The target is a polyhydroxyalkanoic acid system protein from Pseudomonadota.

Target sequence: MSNIHINYPMPCSLEQSKEVIQELLNDLAEKYYIHHHAIGENHYQLKGSGIKGEVKLDHQELIVTAQLNLMMMAFKPIIEKEIHNQLDKSFAHLS

Starting nanobody, numbered sequentially along the chain: QVQLQESGGGLVQAGGSLRLSCAASGNPNALALAGWYRQAPGKEREFVAAISRSGNTNYADSVKGRFTISRDNAKNTVYLQMNSLKPEDTAVYYCASAPFTYWGQGTQVTVSS

A model of the two together, with the target as the first chain:
Amino acid sequence: MSNIHINYPMPCSLEQSKEVIQELLNDLAEKYYIHHHAIGENHYQLKGSGIKGEVKLDHQELIVTAQLNLMMMAFKPIIEKEIHNQLDKSFAHLS
Amino acid sequence: QVQLQESGGGLVQAGGSLRLSCAASGNPNALALAGWYRQAPGKEREFVAAISRSGNTNYADSVKGRFTISRDNAKNTVYLQMNSLKPEDTAVYYCASAPFTYWGQGTQVTVSS
Repeated sequence: MSNIHINYPMPCSLEQSKEVIQELLNDLAEKYYIHHHAIGENHYQLKGSGIKGEVKLDHQELIVTAQLNLMMMAFKPIIEKEIHNQLDKSFAHLS
Repeated sequence: QVQLQESGGGLVQAGGSLRLSCAASGNPNALALAGWYRQAPGKEREFVAAISRSGNTNYADSVKGRFTISRDNAKNTVYLQMNSLKPEDTAVYYCASAPFTYWGQGTQVTVSS
């Protein structure tokens, strides 16, 4: 059912994981108007024009899923790259 | 309110080149995820190319190597450079904005053999 399904390893502390998640959520909101709200511990719903999704931390793995409308489906590879690039950047800044 | 205006279409011989422009107004983020689609008479609208604010691109297989999408953020504009045009590229080309789900009015491209 989800058009996007990203599993990103988080071999880091829970606190570092929370920082990475928050940076991703802020980036998506600022750049693409994809808003988030918490629906549980380390679990967020995402909503934007033509996109609905979730971000969840599960057993040291960040899971990002999204469902895209028809127009947004053409952007699927780009959205996946943007999410991976932001996570890579955030993870590289952990120290 | 976001407005998208395409330009640059026209009549060209096969093997020729055209450059389409899509200028956005009303919101500086209108083209954060932007793309080009095309529709030939009697056919469904199809994806051509897409670009993100950071410059990541995606192309339909039928245009890879011939078309290049690019952007100028200072002008809030996205471009489609179309080279090695074929008669099968004949269509109305539409600019689209993904974050706000807007379409331009379209610009006609006609490629004669």

All structures here are models, and the effects on binding are estimates that no experiment has tested.

## Step 1: CDR2 and CDR3

What does S52→F + Y102→W do to the binder, whose S52 hydrogen-bonds to target E82 and whose Y102 only grazes target M71?

Predicted affinity decreases, and the starting design stays. No reliable pose emerges, but phenylalanine cannot replace serine's side-chain hydrogen bond, a plausible cost.

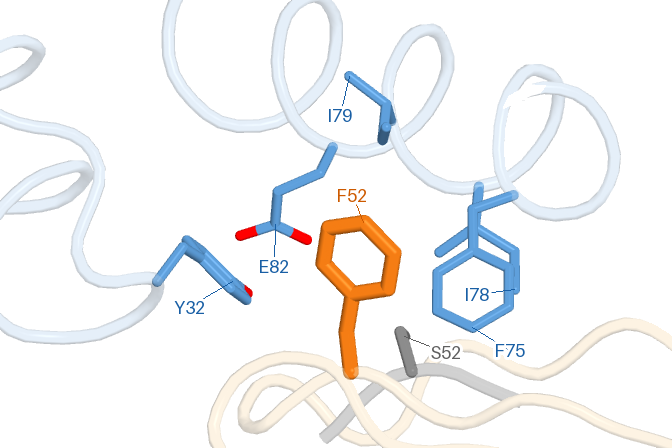
S52→F near target Y32, F75, I78, I79 and E82, with the old side chain gray, the new one orange and target residues blue. The close-ups each come from a single predicted structure, whose polar contacts are dashed; the text follows the consensus of the predictions, so the two can differ.

## Step 2: Two asparagines

N29 in CDR1 hydrogen-bonds to target Y33, while N58 in CDR2 bonds to the backbone of target A74 and touches P77 and I78. How does N29→F + N58→K fare?

It is predicted to bind more weakly and is dropped. The pose is uncertain, though a charged lysine may suit that nonpolar patch poorly.

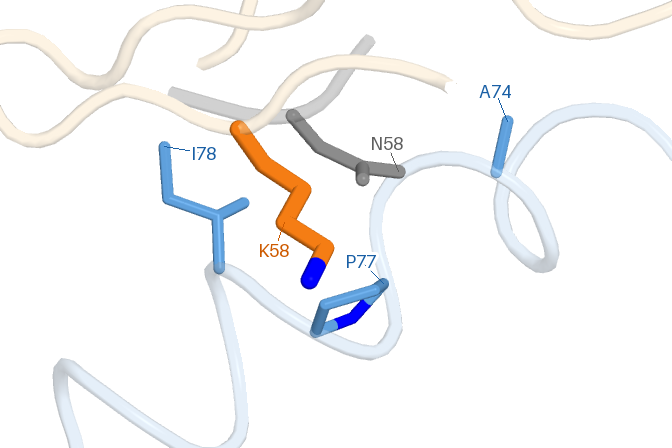
N58→K beside target A74, P77 and I78.

## Step 3: CDR1 and CDR3

What about N29→F + P99→M, which changes that same asparagine and a CDR3 proline whose backbone bonds to target S49?

Predicted affinity increases, making this the best design so far. F29 lies against target K31, Y32 and Y33, while M99 keeps the backbone bond and reaches target M72. Added nonpolar contact probably helps, though neither mutation is tested alone.

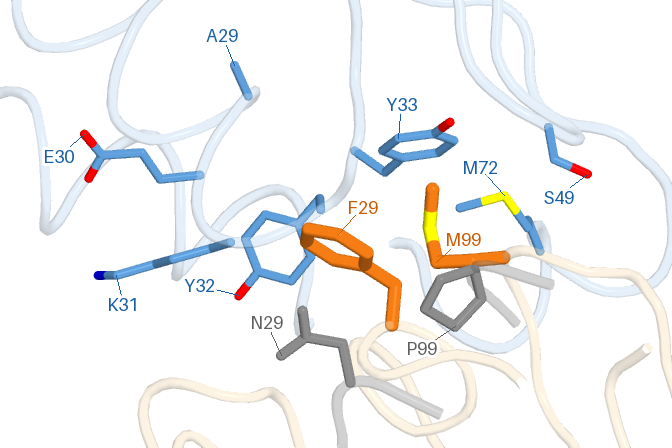
N29→F + P99→M with target K31, Y32, Y33, S49 and M72.

## Step 4: A ring and a methyl

With F29 on target K31, Y32 and Y33, and A98 on target F75, what follows from F29→Y + A98→I?

The modelled interface deteriorates, so step 3 stands. I98 adds target M72, but Y29 leaves both target tyrosines for E30 and K31. Losing that aromatic contact may outweigh the gain.

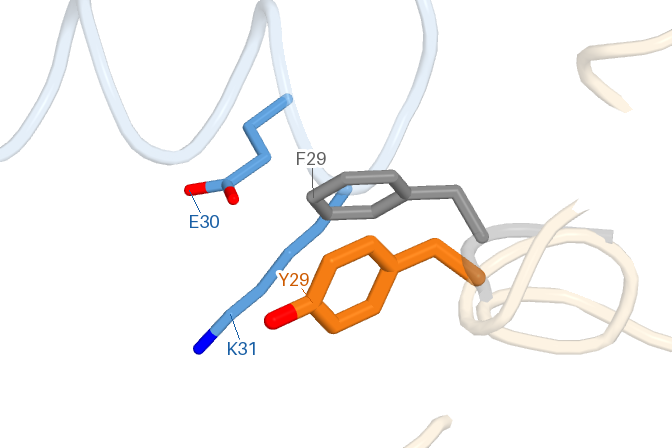
F29→Y near target E30 and K31, with the old binder laid onto the new pose.

## Step 5: Two small residues

S54 hydrogen-bonds to target K31 and E82, and A98 rests on target F75. What comes of S54→Y + A98→F?

Predicted affinity is far lower, and both are discarded. Y54 touches K31 but loses both bonds. F98 contacts target M71, M72 and F75, yet binder F29 and A32 leave target Y32, suggesting that the added bulk shifts the binder.

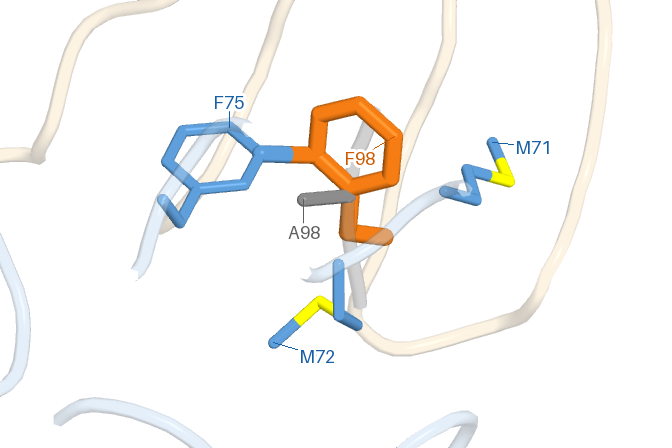
A98→F against target M71, M72 and F75.

## Step 6: CDR1 and CDR2

How does F29→S + S54→D affect a binder with F29 on target K31, Y32 and Y33, and S54 bonded to target K31 and E82?

Predicted affinity is about unchanged, and step 3 remains the best design so far. S29 touches only Y33, hydrogen-bonding to it. D54 forms a salt bridge with K31 but sits near the like-charged E82. Gains and losses may cancel.

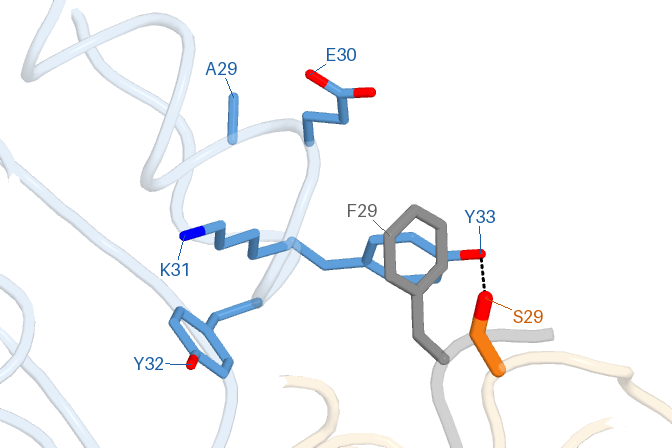
F29→S beside target K31, Y32 and Y33.

## Step 7: Leucine and alanine

L33 in CDR1 nestles among target Y32, F75 and I79, and A98 also meets F75. What happens with L33→E + A98→V?

The variant is predicted to bind much more weakly and is set aside. It cannot be placed reliably, but burying glutamate's charge among hydrophobic residues is a likely penalty.

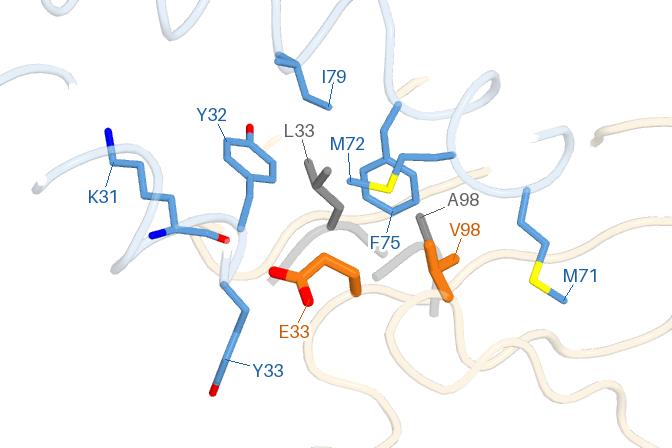
L33→E + A98→V near target Y32, M71, M72, F75 and I79.

## Step 8: Two phenylalanines

What is the effect of L33→F + R53→F, given that L33 touches target Y32, F75 and I79, and R53 lies on target K31 and bonds to its backbone?

Predicted affinity decreases, so neither is kept. F33 adds target M72 and I78, while F53 trades K31 for Y32. Binder S54 and M99 each lose a hydrogen bond, so the rings may be accommodated at their neighbors' expense.

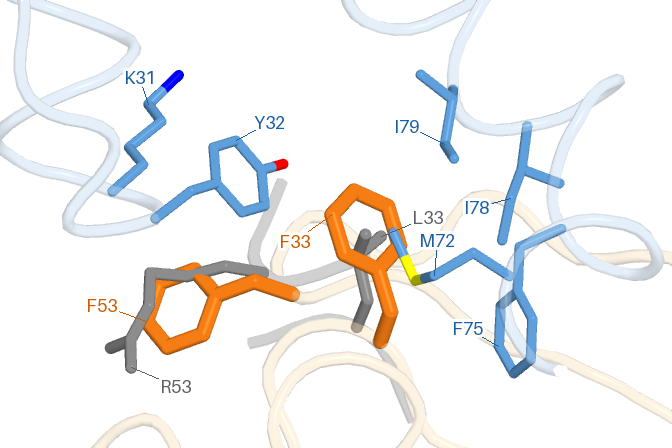
L33→F + R53→F among target K31, Y32, M72, F75, I78 and I79.

## Step 9: Neighbors in CDR1

L33 sits against target Y32, F75 and I79, whereas A34 merely brushes F75. Where does L33→Y + A34→D lead?

The modelled interface deteriorates sharply, leaving step 3 in place. The new tyrosine adds target M72 and bonds to E82, but binder F29 loses target K31 and Y32. D34 still hardly reaches the target, and its charge may be unwelcome near F75.

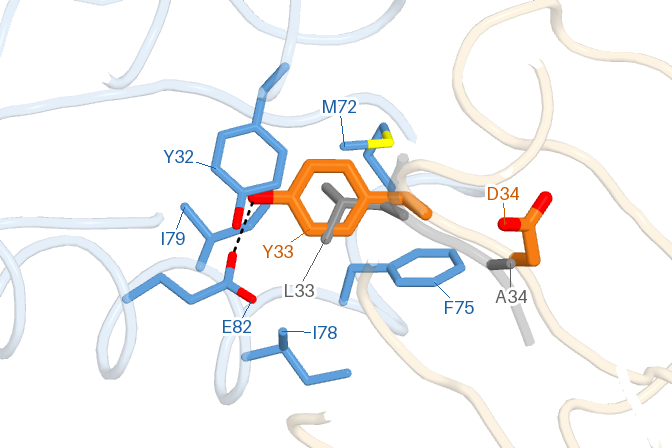
L33→Y + A34→D with target Y32, M72, F75, I79 and E82.

## Step 10: The same pair

How does L33→M + A34→I compare, replacing the leucine on target Y32, F75 and I79 and the alanine skimming F75?

Predicted affinity is lower, and the pair is dropped. M33 adds target M72, I34 gains nothing, and binder F29 and A32 lose target Y32. Hydrophobicity alone seems insufficient here, so shape probably matters too.

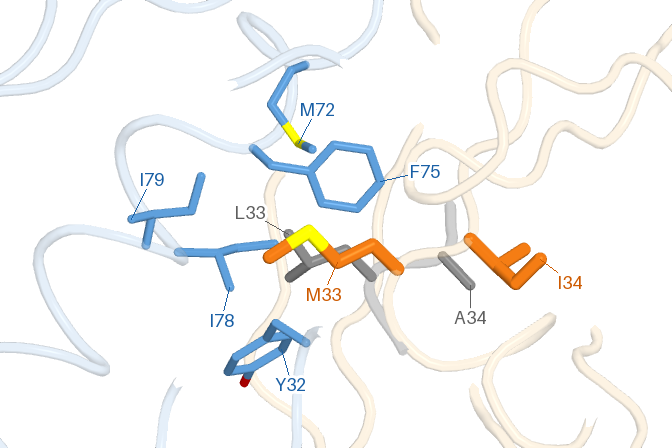
L33→M + A34→I near target Y32, M72, F75, I78 and I79.

## Step 11: Phenylalanine and threonine

F29 covers target K31, Y32 and Y33, while T101 in CDR3 bonds to target N69 and touches M71. What does F29→I + T101→E bring?

This variant is predicted to bind more tightly and becomes the best design so far. I29 keeps both tyrosines, and E101 lies against N69 and M71. Binder P28 now meets target Y33, and A98's backbone bonds to N69. Both loops may settle better, though the credit cannot be divided.

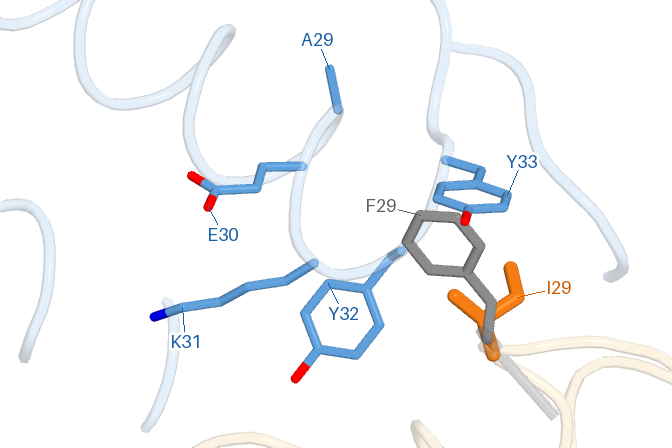
F29→I beside target K31, Y32 and Y33.

## Step 12: At the margins

I51 scarcely touches target F75 and I78, and S97 scarcely touches target M71. What results from I51→T + S97→F?

Predicted affinity falls steeply, so step 11 stands. Both new residues remain marginal, and their contacts do not explain the drop. Binder P28 and R53 lose contacts, hinting at an indirect effect on loop shape.

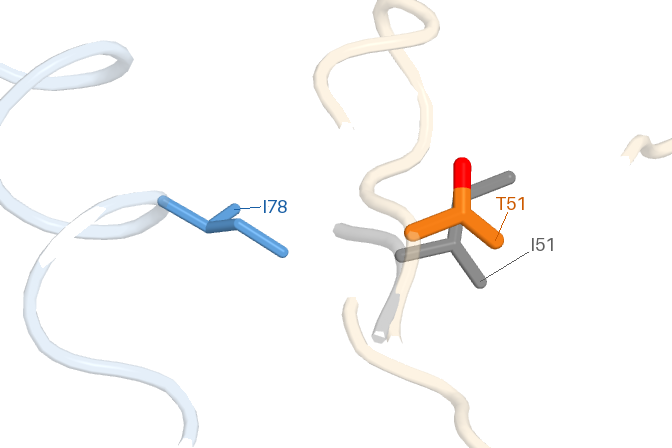
I51→T near target I78.

## Step 13: Along CDR1

With binder P28 on target Y33 and binder A32 on target Y32, how does P28→I + A32→M turn out?

The design is predicted to bind far more weakly and is discarded. I28 finds no steady contact, M32 meets target K31 instead, and binder R53 loses K31 and Y32. Proline's rigidity and alanine's small size may help seat this loop.

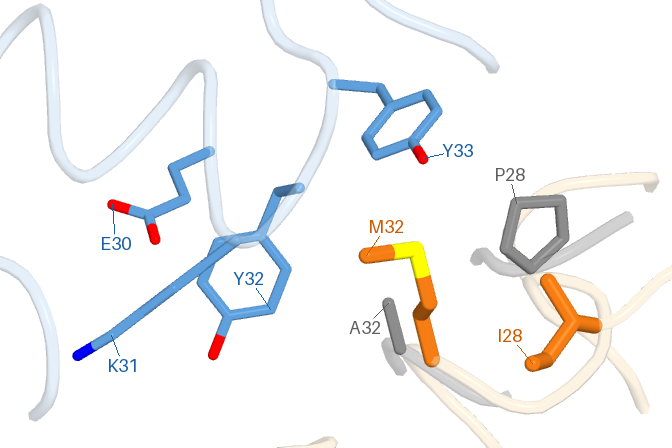
P28→I + A32→M near target E30, K31, Y32 and Y33.

## Step 14: Glycine and serine

What follows G35→R + S54→T, where G35 just skims target F75 and S54 bonds to target K31 and E82?

Predicted affinity is much lower, and step 11 remains. No dependable pose is found. Arginine's bulk and charge, facing a hydrophobic helix, seem a likelier cause than threonine's extra methyl.

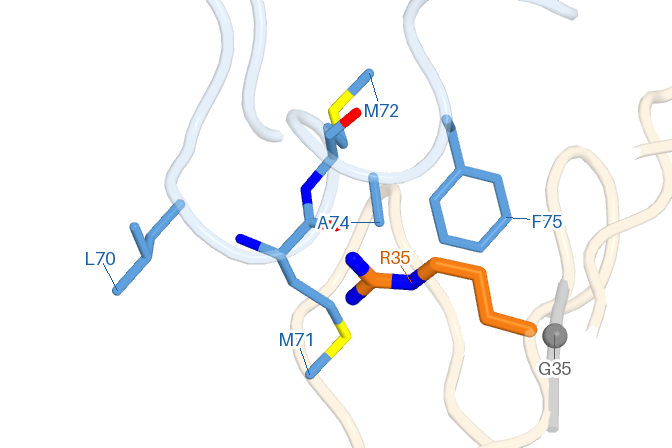
G35→R near target L70, M71, M72, A74 and F75, with the variant laid onto the earlier design's pose.

## Step 15: Neighbors in CDR2

R53 touches target K31 and Y32 and bonds to K31's backbone, while S54 bonds to target K31 and E82. What does R53→Y + S54→D do?

The modelled interface improves, giving a new best design so far. Y53 lies on K31 and Y32, with a backbone hydrogen bond to Y32. D54 forms a salt bridge with K31 and bonds through its backbone to E82, despite their like charges. Replacing a positive charge beside K31 with a negative one plausibly helps, although S54→D brought no net gain when paired with F29→S.

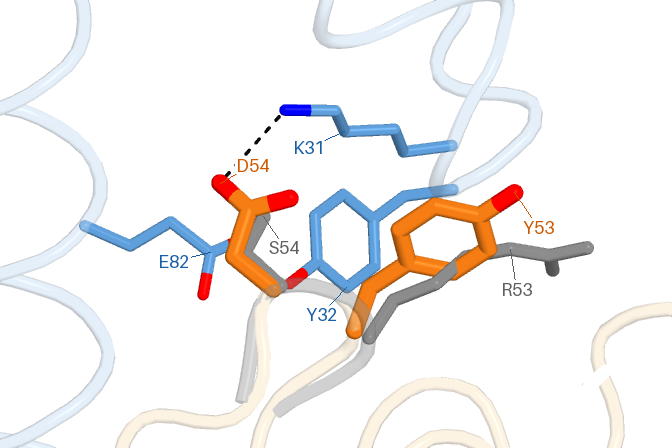
R53→Y + S54→D with target K31, Y32 and E82.

## Step 16: Glycine and phenylalanine

G35 makes only glancing contact with target F75, and F100 rests on target S49. How does G35→K + F100→L fare?

Predicted affinity decreases greatly, so step 15 stands. The binder has no trustworthy placement. As with arginine, a long charged side chain may not fit at 35, though F100→L could contribute.

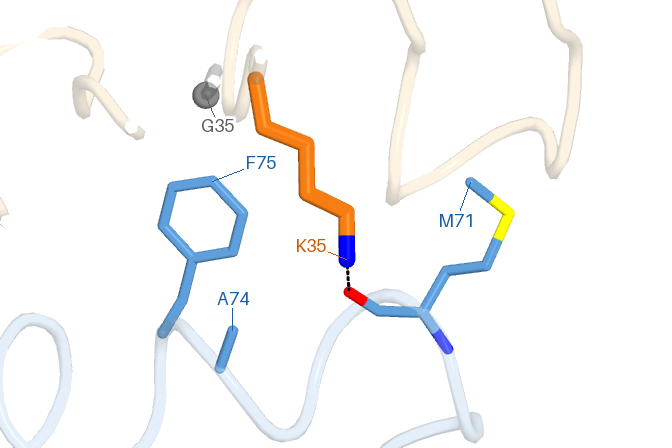
G35→K near target M71, A74 and F75.

## Step 17: Within CDR3

A98 touches target M71, M72 and F75 and bonds through its backbone to N69, while E101 meets N69 and M71. What comes of A98→M + E101→N?

The modelled interface deteriorates markedly, and neither is kept. M98 retains the hydrophobic contacts but loses the bond, and N101 only grazes target S49. Every larger residue tried at 98 accompanies a decline, suggesting limited room.

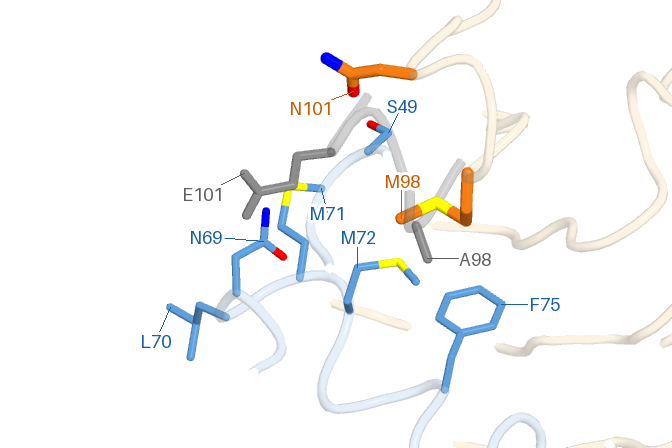
A98→M + E101→N with target S49, N69, M71, M72 and F75.

## Step 18: Tyrosine and aspartate

What happens with Y53→L + D54→Y, when Y53 lies on target K31 and Y32, and D54 pairs with K31 and bonds to target E82?

Predicted affinity is lower, leaving step 15 ahead. L53 keeps both neighbors but loses the backbone bond to Y32. Y54 bonds to target D27, which apparently fails to repay the lost salt bridge and backbone bonds.

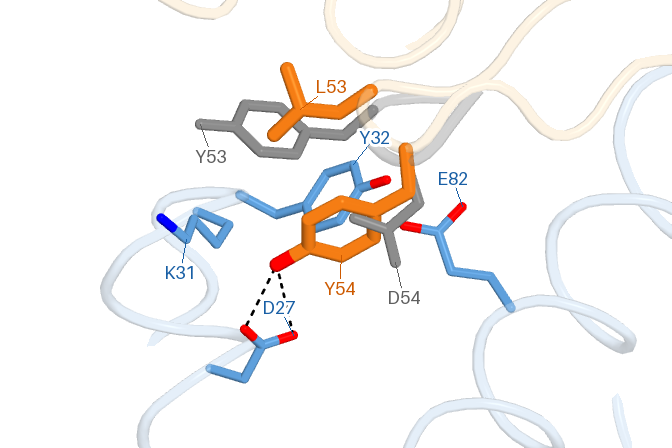
Y53→L + D54→Y among target D27, K31, Y32 and E82.

## Step 19: Alanine and serine

A34 lightly brushes target F75, and S52 touches target I78 and bonds to E82. What is the result of A34→W + S52→M?

The variant is predicted to bind much more weakly and is dropped. Its pose is unresolved, but crowding and the loss of serine's hydroxyl are plausible causes.

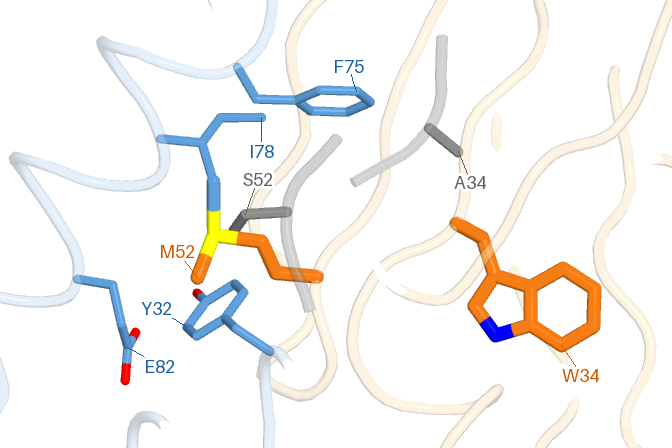
A34→W + S52→M near target Y32, F75, I78 and E82.

## What does this target want?

The best design overall comes from step 15 and carries N29→I + R53→Y + S54→D + P99→M + T101→E. Its modelled interface is confident, and its predicted affinity is far higher than the starting design's.

Final sequence: QVQLQESGGGLVQAGGSLRLSCAASGNPIALALAGWYRQAPGKEREFVAAISYDGNTNYADSVKGRFTISRDNAKNTVYLQMNSLKPEDTAVYYCASAMFEYWGQGTQVTVSS

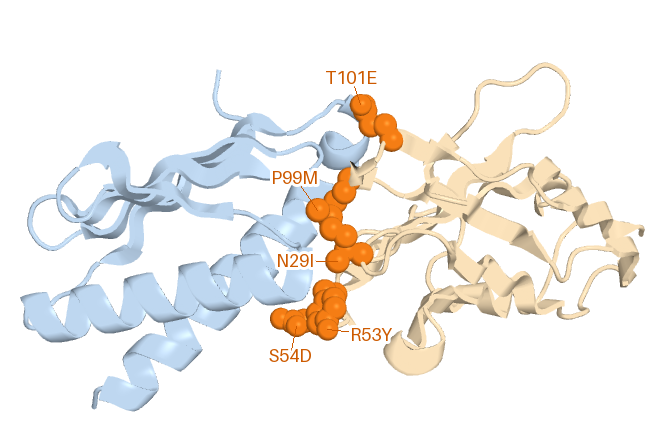
The final complex, with the target pale blue, the binder pale orange and side chains that differ from the start as orange spheres.

Because the mutations come in pairs, preferences at single positions are inferences. The predictions favor closely fitted nonpolar side chains over the target's hydrophobic surface: binder P28, I29 and A32 at target Y32 and Y33, and binder L33, A98, M99 and W103 across target M71, M72, F75 and I79. E101 borders that patch, and the CDR3 backbone bonds to target N69.

In CDR2, they favor small polar residues at 52 and 56 to hydrogen-bond with target E82, tyrosine at 53 against target K31 and Y32, and aspartate at 54 to pair with K31.

They disfavor charge at binder positions 33 to 35, extra bulk at 32, 34, 35, 52 and 98, and replacing L33. A larger side chain often gains contacts of its own while others are lost nearby, so the predictions favor preserving the fit of all three loops.